User: A lone histidine sits in a loop of this site on a feruloyl esterase from leotiomyceta. How does an 86-residue minibinder meet it?

Target sequence: MRVTSFLSLALLAAKPSLTVAQRLGTPSYEFLYTVNATLGERWPVGDYGQGSRVVIPITGGTFNGPRLSGTINNLGADWGLTDSKGVFFPDTRYNLRTHDGADIFIQTAGPTQPDGRTLLRGIFQTGHPDYEWLNYIVAIGVLQRPTGDHKGKYVLIDMWQVVLPCQGSDCEVRPQSGTVEQPIEPWTMQGA

Starting binder: MSEGGEISPELVRELQRRFASGEDAEEIIRWAYENAKSVLEAVQALFLAYKKALKAAGVPLEQIYAELNASYEAVKAALEELERRR

Predicted complex (target, then binder):
């Protein structure tokens, strides 16, 4: 025998505003580059009471992608942290030099995943006019470590630009729907 | 380790000249393959030279990067096919 439920009343009261209107679409990704970053000898800071710190020099390497490619400067490190549950969090600062002479500062950080890869957020800074667009993107990295004889010698990172979804009938890059109205900003212009 | 640390400046200059002259794309790719030290150097030099040629022709940077993105996998595949058939 069925028991009377108030769920129908809650659904009626909420039906116009909650479940239909608030999904803004799914972001997509455009490939930036693949990094091969070479690593130096670890500096084990150790367990300081709230986690275990290791500093891993980033000694060089390369990155290669359609819009930018080049080398990694021998000045940078991963100030990595392992938390109390054994999860490793890279936390890096290092420098890219493009083959056409741009200098790009990069920071990455994020948690290692159950399968051993790490998801990173990436932040770029550069004053070079060809690459200033990097200052205004959201970037995600997927980091994979080698096994066997090469363990600890380098990492591979695929970097991706997060791209706004096309929404509604417009299917343009501009944000359209939802509860937020955004002005057009000068730095969103292309072709600097 | 990974290659691609240095690109011959002479390679990039010649490729840029070929793009600017309107040489057939397949011939530019083949020439890059024959004159680069590796497929990776060929890819890097082609894309750097392509960017430089489009920029010199006054193509807006946004359009340049869209073209580089759109052609990347096809050019890599063409170079790998040349390597396989050499």
């Amino acid at each position: 025998m069925r028991v009377t439920s108030f769920l129908s009343l809650a659904l009626l009261a909420a039906k116009p505003s909650l479940t239909v209107a608030q999904r803004l679409g799914t972001p997509s990704y455009e490939f930036l580059y693949t990094v091969n970053a070479t690593l130096g000898e670890r500096w084990p800071v150790g367990d300081y009471g709230q986690g275990s710190r290791v500093v891993i020099p980033i000694t060089g390497g390369t990155f290669n992608g359609p819009r930018l490619s080049g080398t990694i400067n021998n000045l940078g490190a991963d100030w990595g942290l392992t938390d109390s549950k054994g999860v490793f969090f890279p936390d890096t600062r290092y420098n890219l030099r493009t083959h056409d002479g741009a200098d790009i500062f990069i920071q990455t950080a994020g948690p290692t995943q159950p399968d051993g890869r790490t998801l990173l957020r990436g932040i770029f800074q550069t004053g070079h006019p060809d690459y200033e667009w990097l200052n205004y993107i959201v970037a995600i990295g997927v980091l994979q470590r080698p096994t066997g004889d090469h363990k600890g010698k380098y990492v591979l990172i695929d970097m991706w630009q997060v791209v706004l979804p096309c929404q509604g009938s417009d299917c343009e890059v501009r944000p359209q729907s939802g509860t937020v109205e955004q002005p057009i900003e000068p730095w969103t212009m292309q072709g600097a | 380790m990974s290659e691609g640390g240095e690109i011959s400046p002479e390679l990039v200059r010649e490729l840029q000249r070929r793009f600017a002259s309107g040489e057939d794309a397949e011939e530019i790719i083949r020439w890059a393959y024959e004159n680069a030290k590796s497929v990776l150097e060929a890819v890097q030099a082609l894309f750097l030279a392509y960017k430089k040629a489009l920029k010199a022709a006054g193509v807006p940077l946004e359009q340049i990067y869209a073209e580089l993105n759109a052609s990347y996998e096809a050019v890599k595949a063409a170079l790998e096919e040349l390597e396989r058939r050499r």

Expert: That is the target's His99, contacted by the binder's Ile7 and by Gln44 and Leu48 on helix 3. Binder helix 4 lies against the target's Pro66, Arg67 and Asp130. Every structure and outcome here is computed from models, not measured.

User: Does the binder mutation Gln44Met leave binding unchanged?

Expert: No, predicted binding goes up. Methionine keeps glutamine's packing on target Asn64 and His99 and adds Ser69 as the pose shifts. A flexible, nonpolar chain probably fits this spot more snugly. This mutant becomes the running best.

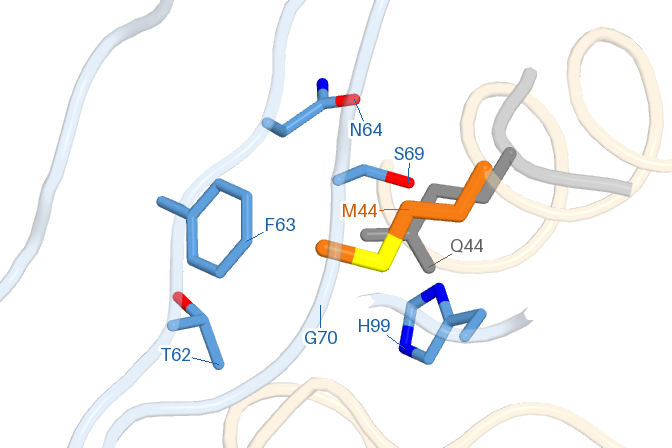
Gln44Met near target Asn64, Ser69 and His99, with the old side chain gray, the new orange and target residues blue. These views use one predicted model apiece and draw its polar contacts as dashes; only those that persist from model to model count as bonds in the text.

User: Do Ile7Val and Leu48Met together make a better or a worse binder?

Expert: A worse one, in the prediction. The shorter valine, in the N-terminal loop, loses target His99, while Met48 keeps His99 but loses Asp100. This mutant cannot separate their effects, and both are dropped.

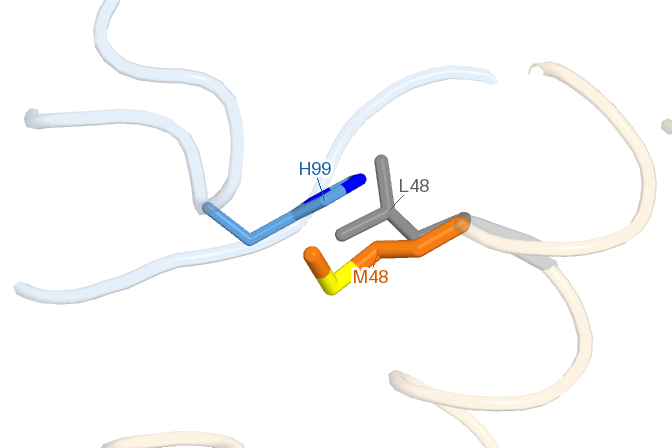
Leu48Met beside target His99, with the old binder laid onto the new pose.

User: True or false: with Lys55Asn, the binder no longer matches the running best.

Expert: True, it is predicted to bind less well. Lys55, on helix 3, forms a salt bridge with target Asp130. Asparagine, short and neutral, makes no lasting contact, so reach and charge likely matter.

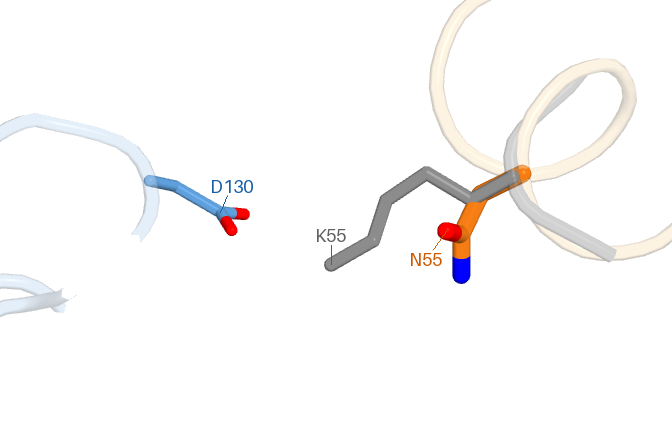
Lys55Asn beside target Asp130.

User: Does Met44Arg leave binding unchanged?

Expert: No, predicted binding goes down. Arginine hydrogen-bonds to target Asn64 but gives up methionine's packing on Ser69 and His99, and binder Tyr72 loses its own bond to Asn64. Nonpolar packing seems worth more here, so methionine stays.

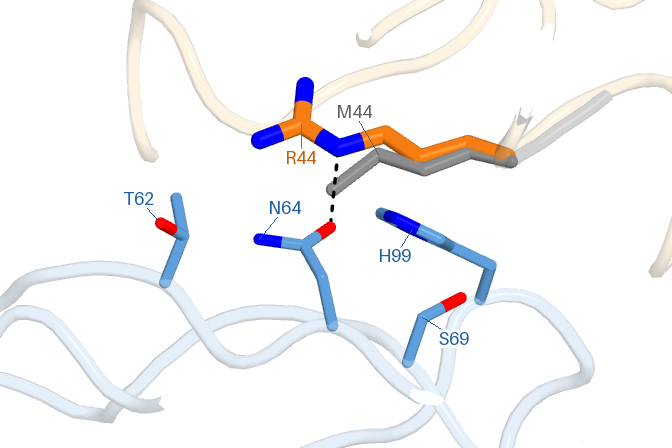
Met44Arg near target Asn64, Ser69 and His99, with the old binder laid onto the new pose.

User: Is Tyr65Ala for better or worse?

Expert: Far worse, by prediction. This helix 4 tyrosine rests on target Arg67 and Trp133 and hydrogen-bonds to the Asp130 backbone; alanine only grazes Arg67. The pose shifts, and binder Lys51 and Leu61 lose Asp130 too. Despite new contacts elsewhere, the tyrosine looks like an anchor.

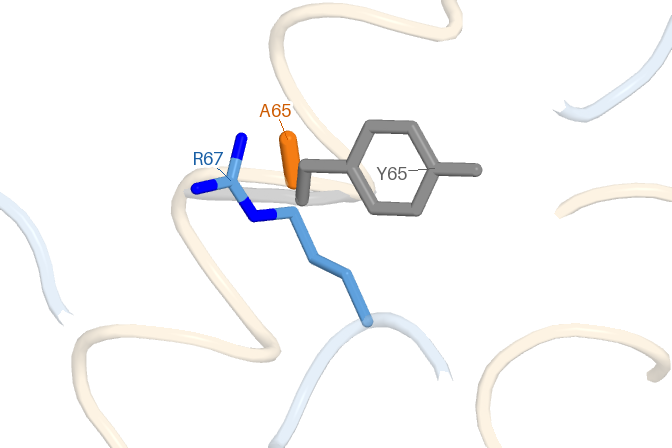
Tyr65Ala beside target Arg67, with the old binder laid onto the new pose.

User: True or false: Leu48Met alone falls short of the running best.

Expert: True, modelled binding is much weaker. Target Asp100 is lost again, and binder Met44 slips off His99. Leucine's branched shape may seat both positions. The contacts don't explain why this costs more than the earlier pair.

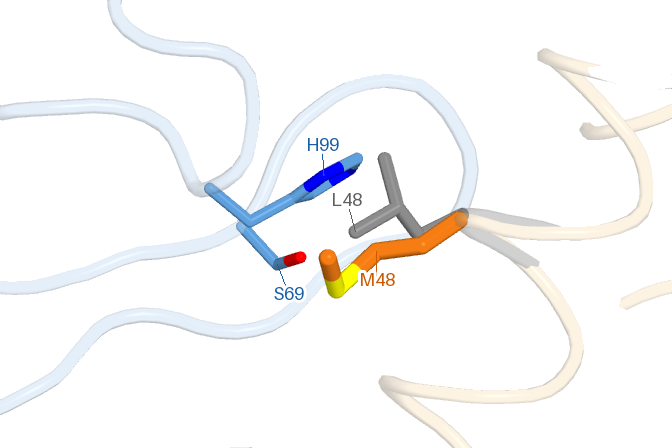
Leu48Met near target Ser69 and His99, with the old binder laid onto the new pose.

User: Does Phe19Trp leave binding unchanged?

Expert: No, predicted binding rises. Phe19, on helix 1, has no steady partner, whereas the larger tryptophan reaches target Trp187. In the shifted pose, binder Phe47 and Ser71 also meet Trp187, and Phe47 packs on Pro66. Covering this aromatic surface plausibly drives the gain. This is the new running best.

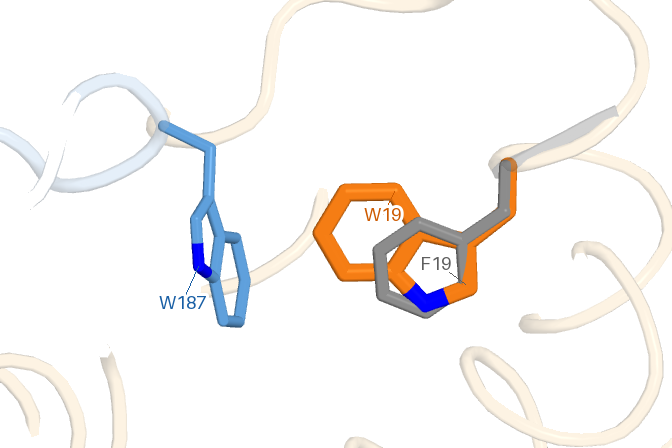
Phe19Trp beside target Trp187, with the old binder laid onto the new pose.

User: Do Gly4Thr and Asn69Asp together make a better or a worse binder?

Expert: A better one, as modelled. On helix 4, Asp69 turns a hydrogen bond with target Arg67 into a salt bridge, though it sits near the like-charged Glu30. Thr4, in the N-terminal loop, brushes target Gly61 and Thr71 as well as Thr62. Binder Ile29 gains Trp187, while Phe47 and Tyr50 lose it. The salt bridge is an appealing explanation, but neither mutation is isolated. Both join the running best.

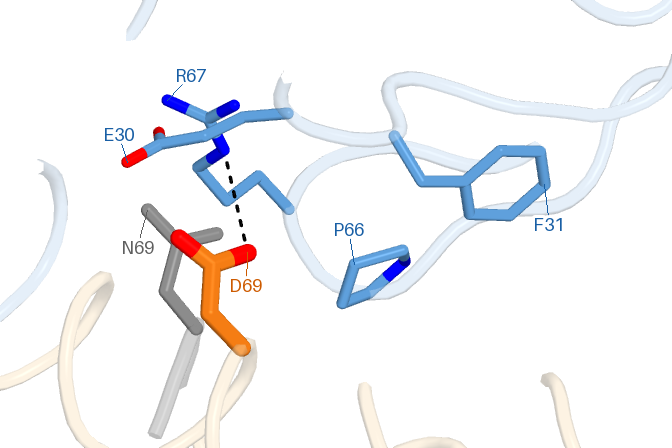
Asn69Asp near target Glu30 and Arg67.

User: True or false: with Leu68Glu, the binder falls behind.

Expert: True, predicted binding is far poorer. Binder Leu68, on helix 4, packs against target Pro66. With glutamate, no reliable pose emerges, so new contacts cannot be read. Burying a charge against proline's nonpolar ring is probably costly.

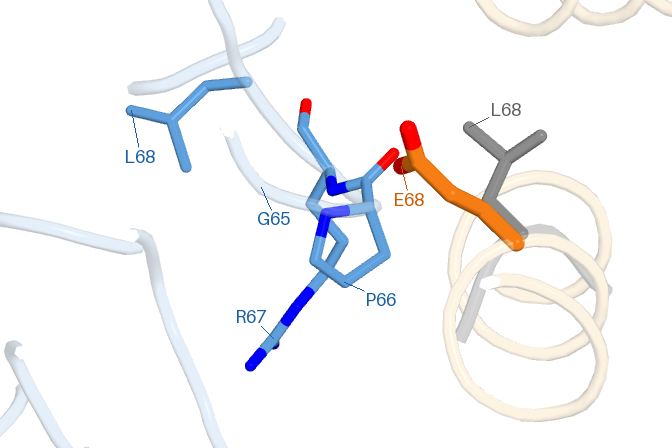
Leu68Glu near target Pro66 and Arg67, with the mutant laid onto the earlier design's pose.

User: Does Thr4Val leave binding unchanged?

Expert: Yes, predicted binding is about the same. Valine only skims target Thr62, and threonine's contacts are faint anyway, so the hydroxyl seems dispensable. With no gain, Thr4 stays.

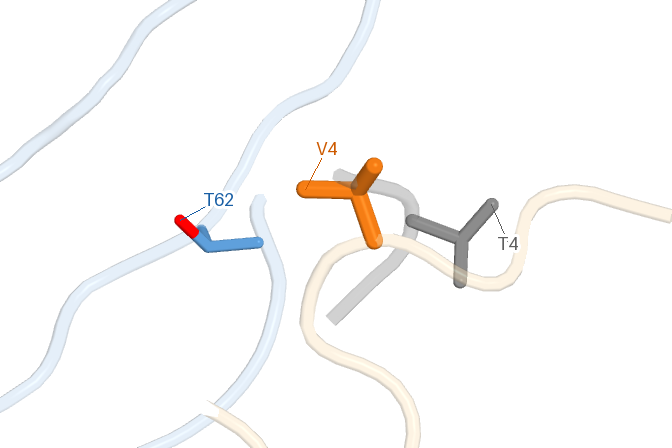
Thr4Val beside target Thr62.

User: Does Ala66Arg make a better or a worse binder?

Expert: Neither, it is predicted to stay comparable. Neither residue at this helix 4 position holds a target contact, so the charge apparently finds no partner. Alanine remains.

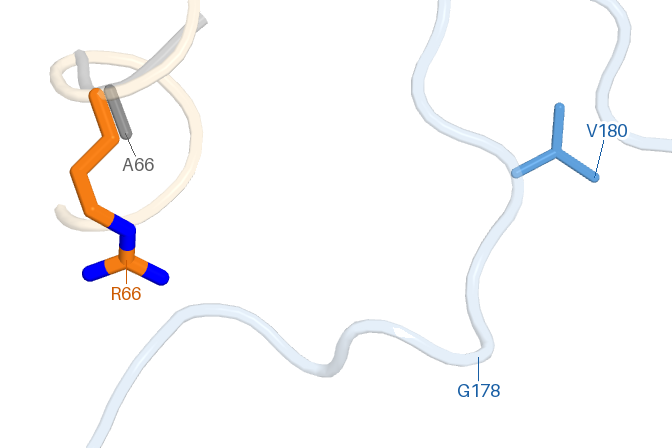
Ala66Arg near target Gly178 and Val180.

User: True or false: Ser71His binds less well than the running best.

Expert: False, it is expected to bind about as well. Serine, on helix 4, grazes target Pro186; histidine packs on Pro186 and Trp187 and hydrogen-bonds to the latter's backbone. These extra contacts bring no clear benefit, and it is not kept.

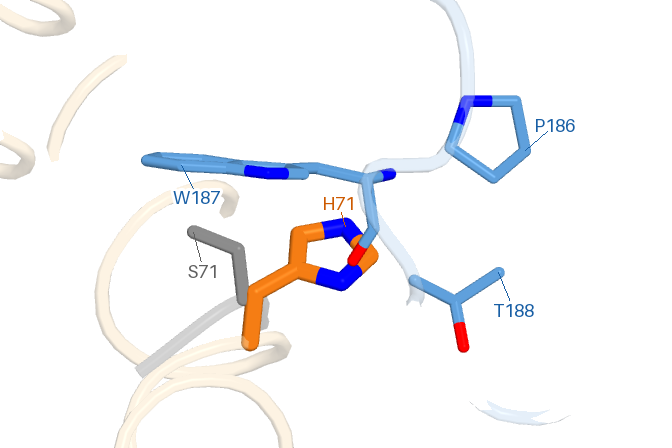
Ser71His beside target Pro186 and Trp187.

User: Does Glu23Asp leave binding unchanged?

Expert: Yes, essentially, in the prediction. This loop glutamate only brushes target Gln190, so shortening it out of reach presumably costs little. Glu23 stays.

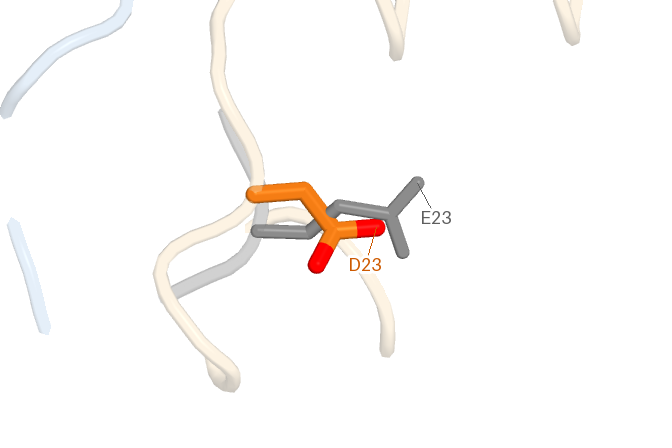
Glu23Asp, with no target residue close enough to draw.

User: Is Leu61Thr for better or worse?

Expert: Worse, according to the model. Leu61, on helix 4, packs on target Asp130, which the shorter threonine no longer reaches. Binder Lys51 also loses its salt bridge there, and new hydrogen bonds elsewhere apparently fail to compensate.

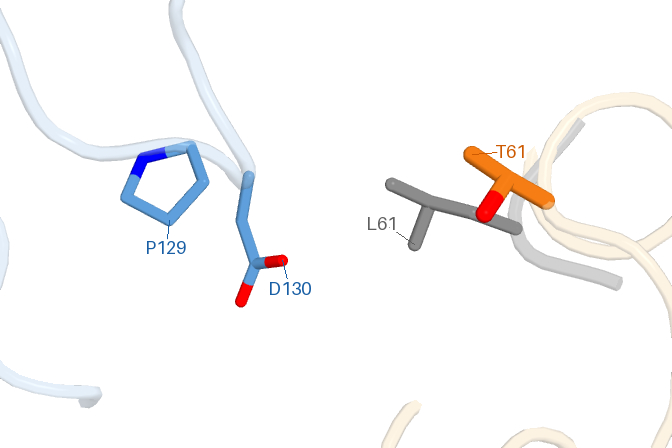
Leu61Thr near target Pro129 and Asp130.

User: True or false: Leu61Arg binds less well than the running best.

Expert: False, predicted binding is comparable. Arginine hydrogen-bonds to the backbone of target Pro129 and Asp130 and forms a salt bridge with Glu132, perhaps offsetting the loss, again, of binder Lys51's bridge to Asp130. Reaching this loop seems to matter more than being nonpolar. Leucine stays.

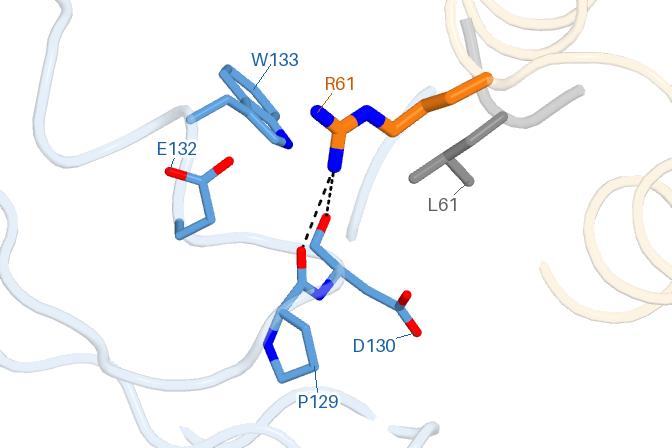
Leu61Arg near target Pro129, Asp130 and Glu132.

User: Does Val43Trp leave binding unchanged?

Expert: No, predicted binding drops sharply. Valine, on helix 3, just grazes target Asn64. Tryptophan packs against it, but the pose shifts and binder Tyr72 loses its hydrogen bond to Asn64, which suggests crowding.

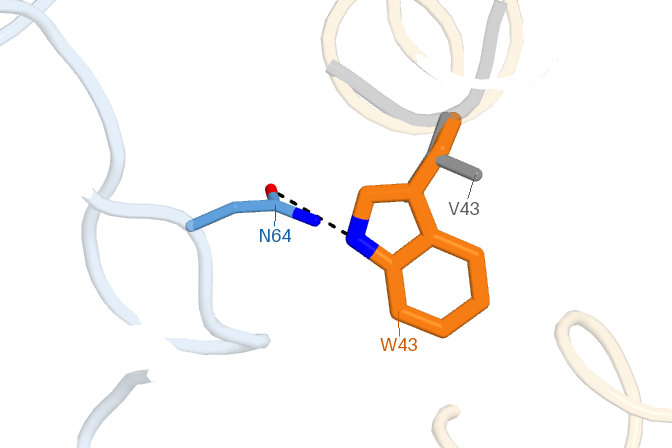
Val43Trp beside target Asn64.

User: Does Ala74Trp make a better or a worse binder?

Expert: Neither, the prediction is comparable. On helix 4, tryptophan turns a faint touch on target Trp187 into packing, joined by binder Leu46, Phe47 and Tyr50. That patch may already be adequately covered, and alanine stays.

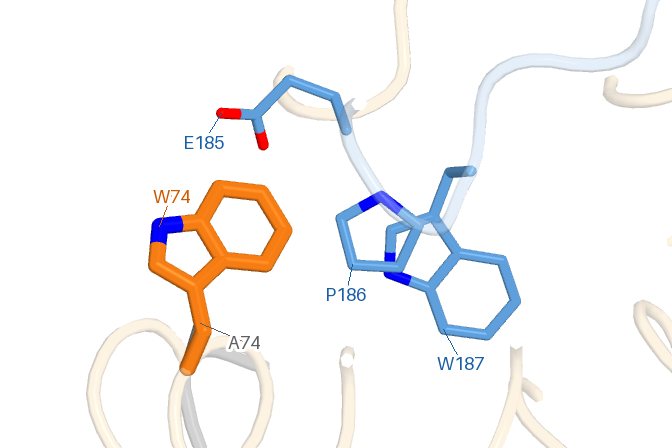
Ala74Trp near target Pro186 and Trp187.

User: True or false: with Ile7His, the binder falls behind.

Expert: True, it is predicted to bind less well. Histidine still packs on target His99, but the pose shifts and binder Ile29 leaves Trp187. That loss also accompanies the harmless Ala66Arg and Glu23Asp, so the contacts don't settle the cause.

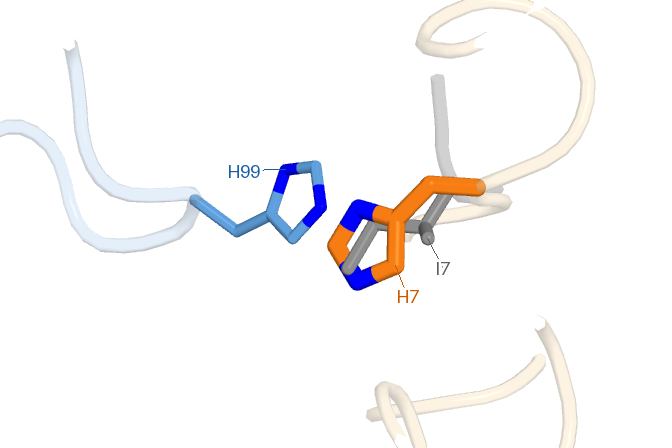
Ile7His beside target His99.

User: Which design is best overall?

Expert: The one carrying Gly4Thr, Phe19Trp, Gln44Met and Asn69Asp, predicted to bind far better than the start, with a confidently modelled interface.

Final binder: MSETGEISPELVRELQRRWASGEDAEEIIRWAYENAKSVLEAVMALFLAYKKALKAAGVPLEQIYAELDASYEAVKAALEELERRR

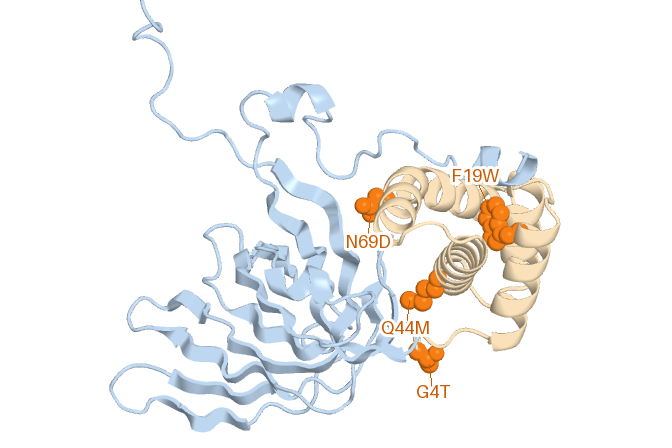
The final complex, target pale blue and binder pale orange, with side chains that differ from the start as orange spheres.

User: What does this target want from a binder?

Expert: The predictions favor nonpolar side chains around the target's His99: binder Ile7, Met44 and Leu48. They favor Leu68 against target Pro66, Tyr65 across Arg67 and Trp133, and Tyr72 keeping its bond to Asn64. The target's Asp130 loop suits a long positive residue at binder position 55 and a far-reaching one, leucine or arginine, at 61.

Asp69 facing target Arg67 is favored, though only tested alongside Thr4. So is Trp19, although in the final model it is binder Ala25, Ile29 and Val75 that pack on target Trp187. Further bulk at 71 or 74 brings no predicted gain.

The predictions argue against charge at binder positions 44 and 68, tryptophan at 43, methionine at 48, histidine at 7, and small side chains at 55, 61 and 65.